Engineer: The target is a bacterial CENP-V/GFA domain-containing protein.

Target sequence: MSELSMIKGSCLCGAVNISTSSINHHLAACHCNMCRKWGGAALLGVECNDGISFEGEENIQVYQSSQWAERGFCQKCGSNLFYRLKENNHYYVPVGIFDNADNLVFDLEVFIEEKPNYYSFANETKKMTGEELFSMFSSSSEKE

Starting minibinder: SSKEDKLMAKKLAKNVNEFDPDVLAKFFIKLAKRLGIYKAQMMVYYFGQKMSSKNRKKLLKRLEKYAKSKNPKIAKSAAKLAEVIKQQ

Backbone model:
Amino acid sequence: MSELSMIKGSCLCGAVNISTSSINHHLAACHCNMCRKWGGAALLGVECNDGISFEGEENIQVYQSSQWAERGFCQKCGSNLFYRLKENNHYYVPVGIFDNADNLVFDLEVFIEEKPNYYSFANETKKMTGEELFSMFSSSSEKE
Amino acid sequence: SSKEDKLMAKKLAKNVNEFDPDVLAKFFIKLAKRLGIYKAQMMVYYFGQKMSSKNRKKLLKRLEKYAKSKNPKIAKSAAKLAEVIKQQ
Repeated sequence: MSELSMIKGSCLCGAVNISTSSINHHLAACHCNMCRKWGGAALLGVECNDGISFEGEENIQVYQSSQWAERGFCQKCGSNLFYRLKENNHYYVPVGIFDNADNLVFDLEVFIEEKPNYYSFANETKKMTGEELFSMFSSSSEKE
Repeated sequence: SSKEDKLMAKKLAKNVNEFDPDVLAKFFIKLAKRLGIYKAQMMVYYFGQKMSSKNRKKLLKRLEKYAKSKNPKIAKSAAKLAEVIKQQ
């Protein structure tokens, strides 16, 4: 029987602490223009299956980056803390925020057509365009 | 159908500017019903980035027309999809 363990992290200055008990261990990189503008590079984000617990929430500034999502950051040090999908309240946390997110497998790159030519990951990944990702949305509906 | 939606998405990926704005508006409204408004908004944003300014404006006008629909679900969805284009 698996024991619950907390995955924990913080912003650079320590004013915000984040924890969650459930993550997707398949790590993905997002190359879309918004993610690259937000963090200066592809977002290597950890999907948190349940919501995140925060300590120091008063130090979190939230930016409404689109109609469907918002982005949180520490107002003291600027650390990007999360991208949140409004529909399902799923959080994607830049992987470097977590201190103990172990057993991650980096195997997916999305919005690959938006990736600039000056970098590539050495990992063997499935590479999906935005259109291919949206086609997966339709396939999921068919299973219902 | 989902098969038709996938085919349409592939055609859009190849050349979004060749589509009739009314056909596009109906397609995105249909997607909002099938997949939910947030996923439809994501797709409008994604394909909207690939559209000419002229065609984005035409799509916006058609969505605004549907936002006045007597069907409340169509009207609400169309209005929310139009907001995505207005911000581009």

Analyst: All structures and outcomes here are computed predictions, not measurements.

Engineer: With the starting binder as the template, would the Q41N mutant bind better or worse?

Analyst: Far worse, by prediction. Q41, in binder helix 3, rests against target Q67 and W68; with asparagine, no reliable bound arrangement emerges. The amide survives on a side chain one carbon shorter, which suggests that reach matters.

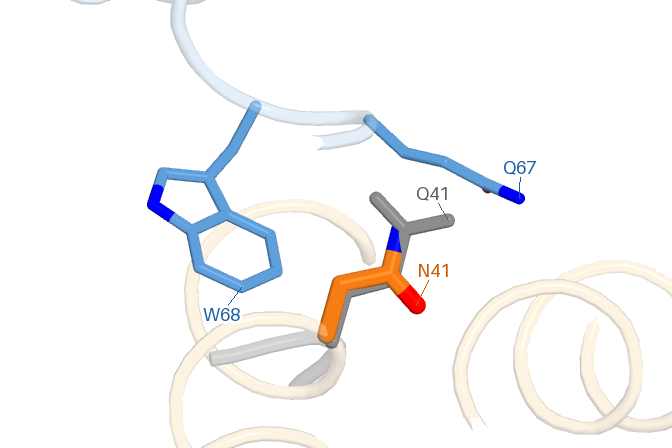
Q41N beside target Q67 and W68, with the old side chain gray, the new one orange and target residues blue. These views use one predicted model apiece and draw its polar contacts as dashes; the text follows the consensus of the predictions, so the two can differ.

Engineer: Does K10R improve or spoil binding?

Analyst: It is expected to do neither. In helix 1, lysine and arginine both offer a positive charge and only graze target E131. A hydrogen bond appears between binder Q87 and target Q67, without evident benefit.

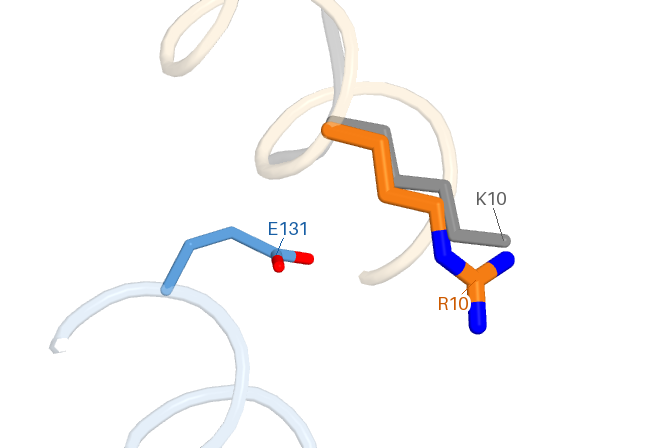
K10R near target E131.

Engineer: Does L35F gain or lose affinity?

Analyst: It loses predicted affinity. L35, in helix 2, lies against target F137. Phenylalanine also reaches target S138 and S141, and binder Q87 hydrogen-bonds to target Q67. These added contacts do not explain the loss.

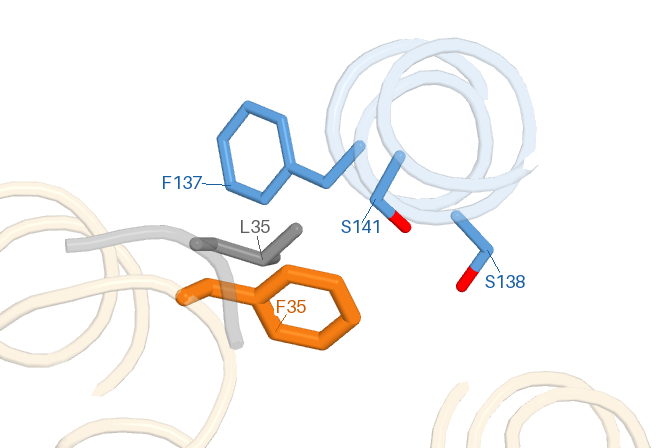
L35F with target F137, S138 and S141.

Engineer: Would Y45H bind better or worse than the template?

Analyst: About the same, as modelled. Either ring on helix 3 meets target M34 and W68, so a smaller, more polar aromatic seems adequate.

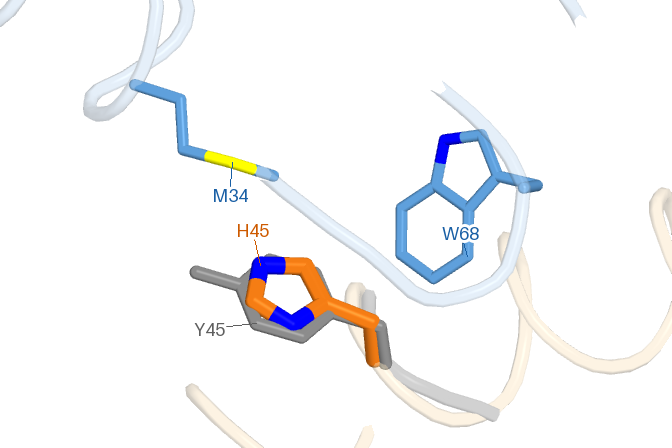
Y45H beside target M34 and W68.

Engineer: Does the L7K replacement help or harm binding?

Analyst: Neither, in the prediction. This helix 1 position has no lasting contact with the target, whether hydrophobic or charged.

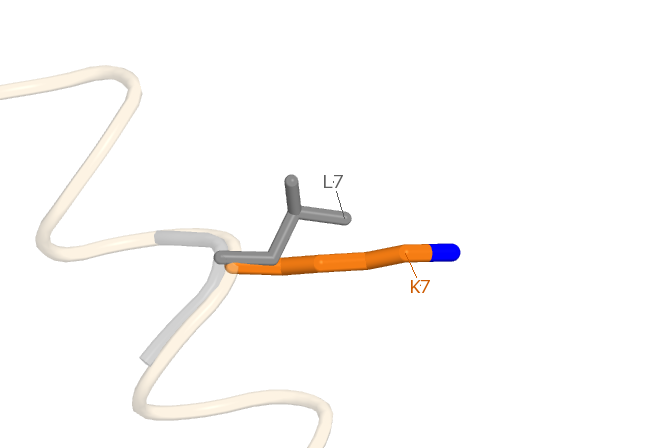
L7K, with no target residue near enough to show.

Engineer: Does A9L lose or gain affinity?

Analyst: It gains a great deal of predicted affinity and becomes the template. Alanine in helix 1 only brushes target E131, whereas leucine reaches target F134. Covering that aromatic ring with a larger hydrophobic side chain probably drives the gain. Elsewhere, binder K6 picks up target S135, and binder M43 gains target F137 while binder L35 loses it.

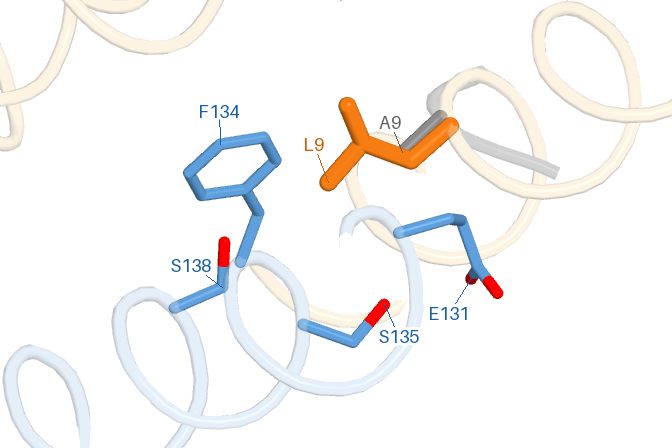
A9L with target E131, F134, S135 and S138.

Engineer: Would R34L, Y38L and Y46R together bind better or worse?

Analyst: Far worse in the prediction, with no dependable complex. In the template, helix 2's R34 hydrogen-bonds to target S138. On helix 3, Y38 meets target Q67, W68, K86 and E87, while Y46 lies against target F111, E113, G130 and F134 and hydrogen-bonds to E113. Removing both rings plausibly costs much of that packing, but no replacement can be blamed individually.

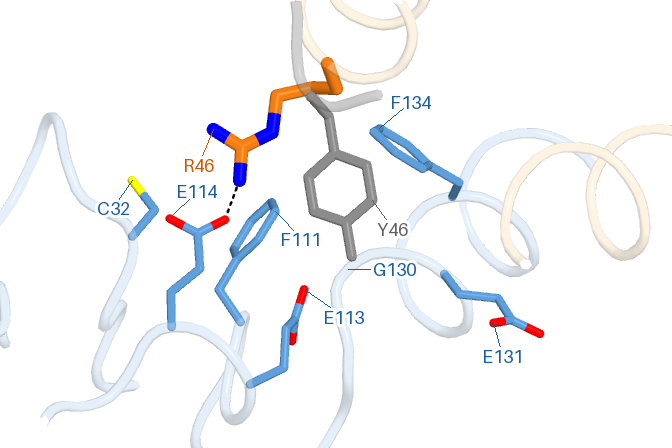
Y46R among target residues including F111, E113, G130 and F134.

Engineer: Does M42D improve or spoil binding?

Analyst: It is predicted to spoil it badly. M42, in helix 3, nestles against target W68 and F134, and the mutant cannot be placed on the target with confidence. Burying a short, charged aspartate among aromatic rings is probably costly.

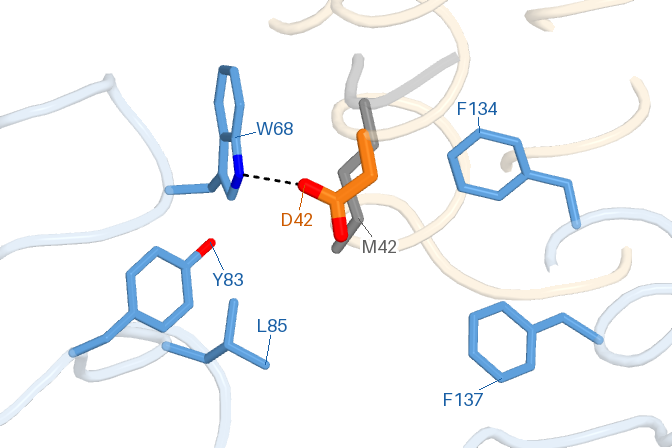
M42D with target W68, Y83, L85, F134 and F137.

Engineer: Does combining K6I, L9Y and Y38I gain or lose affinity?

Analyst: The computed loss is large. In helix 1, K6 touches target S135 and hydrogen-bonds to S139; isoleucine meets S135 and S138 without that bond. Binder Y9 keeps target F134, adds S135 and hydrogen-bonds to S138. Binder I38 retains target W68 and E87 but gives up Q67 and K86.

Elsewhere, binder K39 loses its salt bridge to target E87, target F134 exchanges binder M42 for F47, and binder S2 trades a hydrogen bond to target S138's backbone for simple contact. The interface seems to shift, though no single cause is isolated.

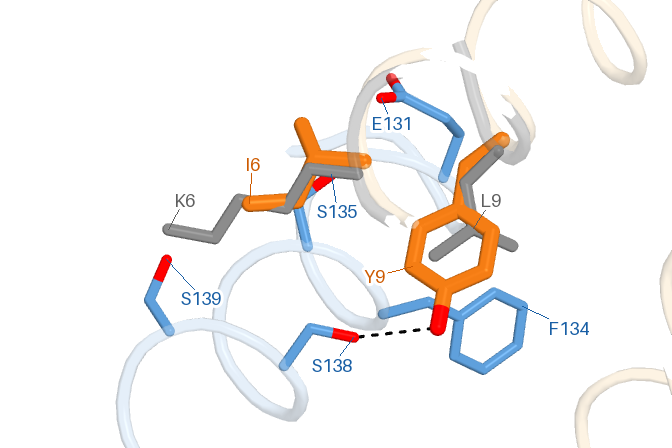
K6I and L9Y with target E131, F134, S135, S138 and S139.

Engineer: Would a mutant with K10R, L31Q and V44T bind better or worse?

Analyst: Better, by prediction, so all three join A9L in the template. Position 10 still skims target E131, while positions 31 in helix 2 and 44 in helix 3 make no persistent target contact before or after. Binder L35 and M42 gain target F137, and binder K6 stops packing against target S139. The helices may settle differently. K10R alone is neutral on the starting binder, but the credit here cannot be assigned.

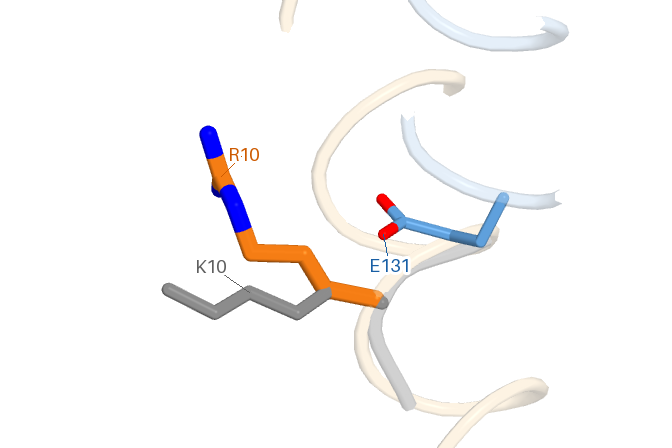
K10R beside target E131.

Engineer: Does M43S help or harm binding?

Analyst: It harms modelled binding. Methionine in helix 3 spans target F134 and F137; serine keeps only F134. Binder S2 gains a backbone hydrogen bond to target E142, and binder L9 reaches target E131, but these apparently cannot make up for the lost hydrophobic cover.

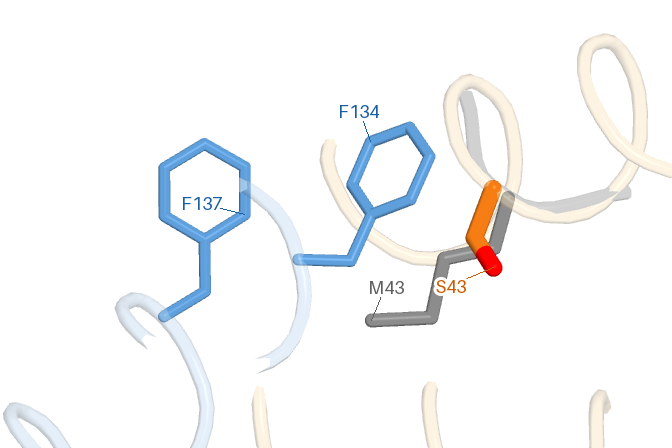
M43S with target F134 and F137.

Engineer: Does R62K gain or lose affinity?

Analyst: Neither is predicted. The replacement preserves a positive charge in helix 4, and neither side chain steadily engages the target.

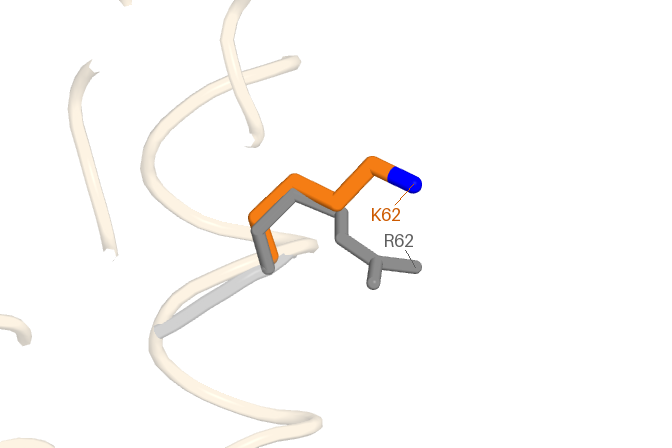
R62K, with no target residue within drawing range.

Engineer: Would L63F bind better or worse?

Analyst: It is expected to match the template. Both hydrophobic residues sit in helix 4 without sustained target contact.

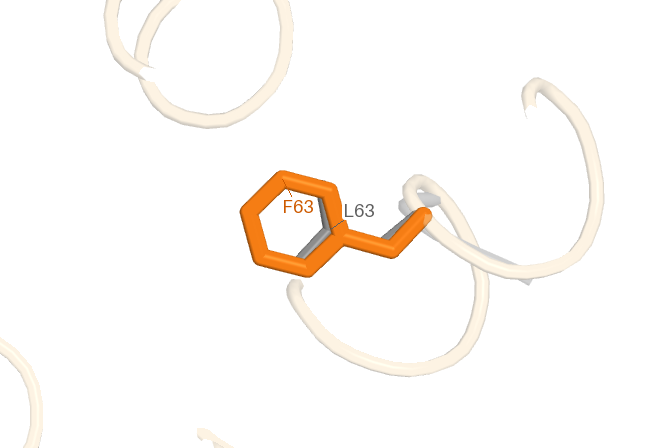
L63F, with no target residue close enough to appear.

Engineer: Do K6H, A13H and E83T together improve or spoil binding?

Analyst: They spoil predicted binding. Binder H6 keeps lysine's contact with target S135 and adds a hydrogen bond to its backbone. Also in helix 1, H13 retains alanine's contact with target E131 and adds T129. In helix 5, position 83 still grazes target Q67, but binder Q87 loses the hydrogen bond it makes to Q67 in the template. The contacts give no clear cause.

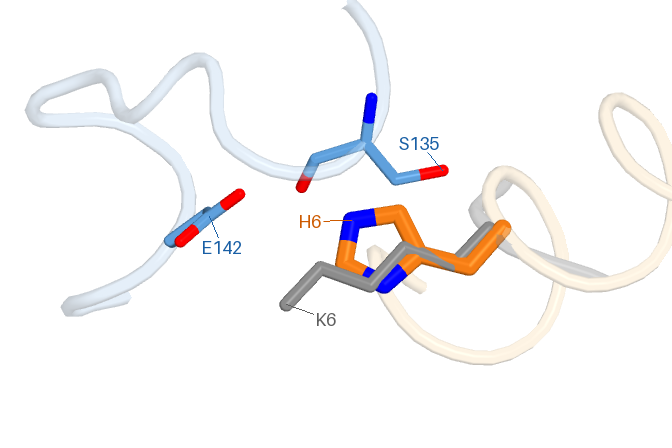
K6H near target S135 and E142.

Engineer: Does K11E lose or gain affinity?

Analyst: Computed affinity stays about level. The charge reverses, but this helix 1 position has no stable target partner either way.

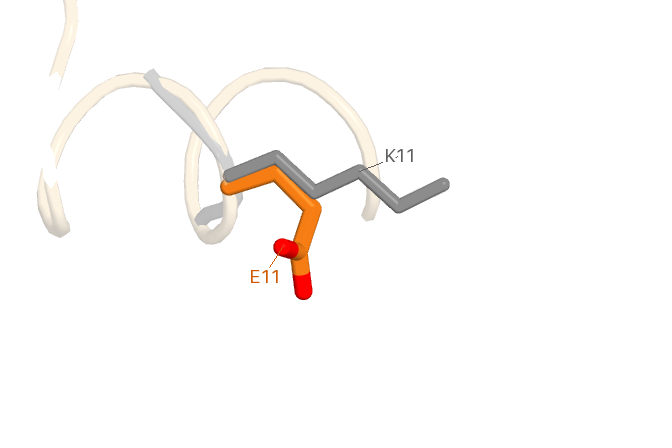
K11E, with no target residue near enough to draw.

Engineer: Would Q87D bind better or worse?

Analyst: About the same, as modelled. The shorter aspartate gives up the hydrogen bond and merely brushes target Q67, and binder M42 loses target F137. Both interactions appear dispensable here.

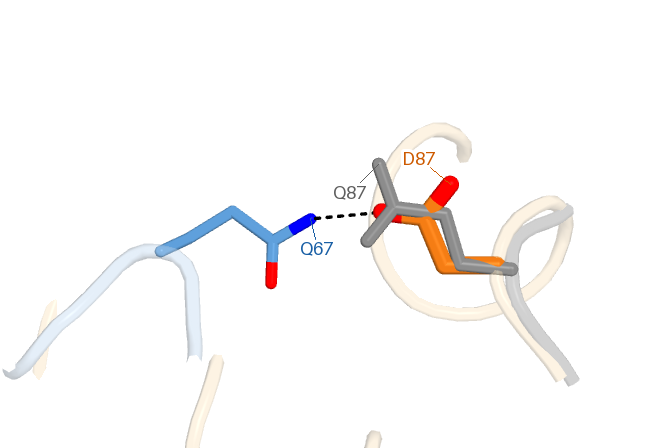
Q87D beside target Q67.

Engineer: Do K39M, Q41F and K50A together help or harm binding?

Analyst: They are predicted to harm it severely. All lie in helix 3. M39 keeps target F137 and adds F134, but forfeits the salt bridge to target E87. F41 meets target Q67 and W68 as glutamine does, and A50 loses a faint contact with target E113. Binder L35 and M42 also leave target F137, and binder Q87's hydrogen bond disappears. The missing charge pair or the bulkier ring could contribute, but neither is tested alone.

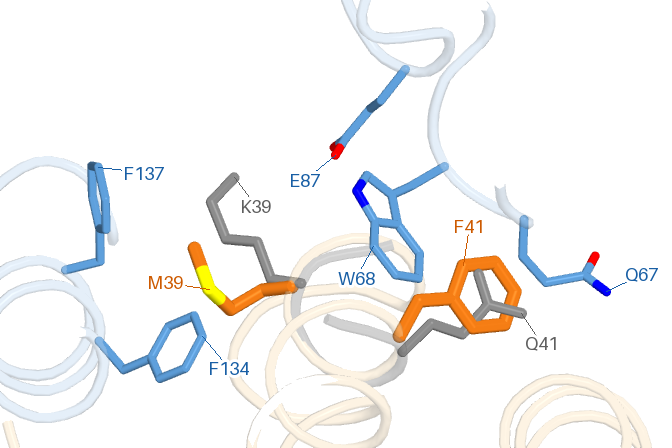
K39M and Q41F with target Q67, W68, E87, F134 and F137.

Engineer: Does a mutant with M43F, Y45F and E83D gain or lose affinity?

Analyst: It loses modelled affinity. Binder position 43 still meets target F134 and F137, position 45 keeps target M34 and W68, and position 83 still skims target Q67. With the partners unchanged, the contacts leave the loss unexplained.

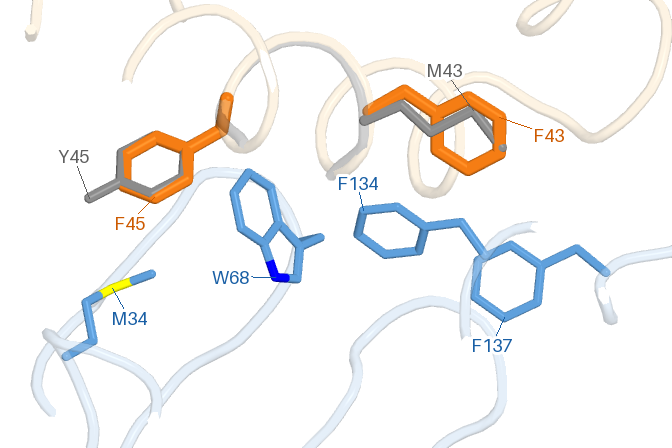
Y45F and M43F with target M34, W68, F134 and F137.

Engineer: Would S2K, L35S and Y46W together bind better or worse?

Analyst: Worse, by prediction. Position 2, in helix 1, goes from grazing target E142 to resting on S138. Binder L35 lies against target F137 and S138, whereas serine only brushes them and E87. Binder W46 keeps tyrosine's packing partners but hydrogen-bonds to target E114 instead of E113, and binder L9 adds target S135. Thinner cover of F137 or the altered ring may matter; their effects cannot be separated.

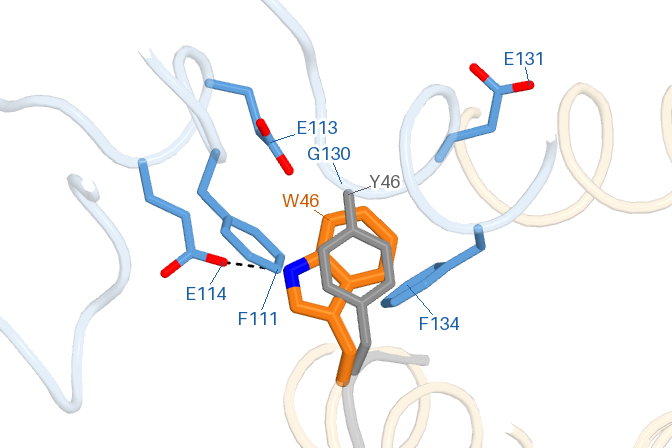
Y46W among target residues including F111, E113, E114 and F134.

Engineer: Which design is best overall?

Analyst: The one carrying A9L, K10R, L31Q and V44T. It is predicted to bind far better than the start, with a confidently modelled interface.

Final sequence: SSKEDKLMLRKLAKNVNEFDPDVLAKFFIKQAKRLGIYKAQMMTYYFGQKMSSKNRKKLLKRLEKYAKSKNPKIAKSAAKLAEVIKQQ

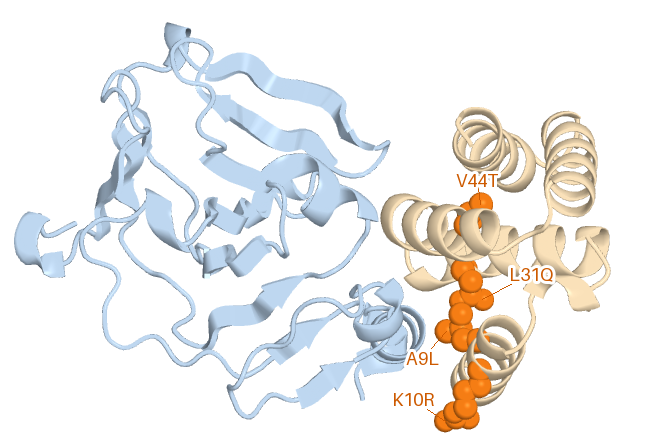
The final complex, with the target pale blue, the binder pale orange and side chains that differ from the start as orange spheres.

Engineer: What does this target want from a binder?

Analyst: The predictions favor hydrophobic cover over target W68, F134 and F137, supplied by binder L9, L35, M42 and M43. Helix 3 carries most of the interface. There they favor glutamine's reach at 41 and accept either tyrosine or histidine at 45. They also support keeping Y38 against the target's loops, K39 paired with target E87, and Y46 bonded to target E113, although that evidence comes only from combined replacements.

They argue against aspartate at binder position 42, serine at 43, asparagine at 41 and phenylalanine at 35. Single replacements outside the interface change little, though a combination there can help. Extra contacts alone do not ensure better predicted binding; the clearest gain comes from extending a small side chain into a leucine that reaches target F134.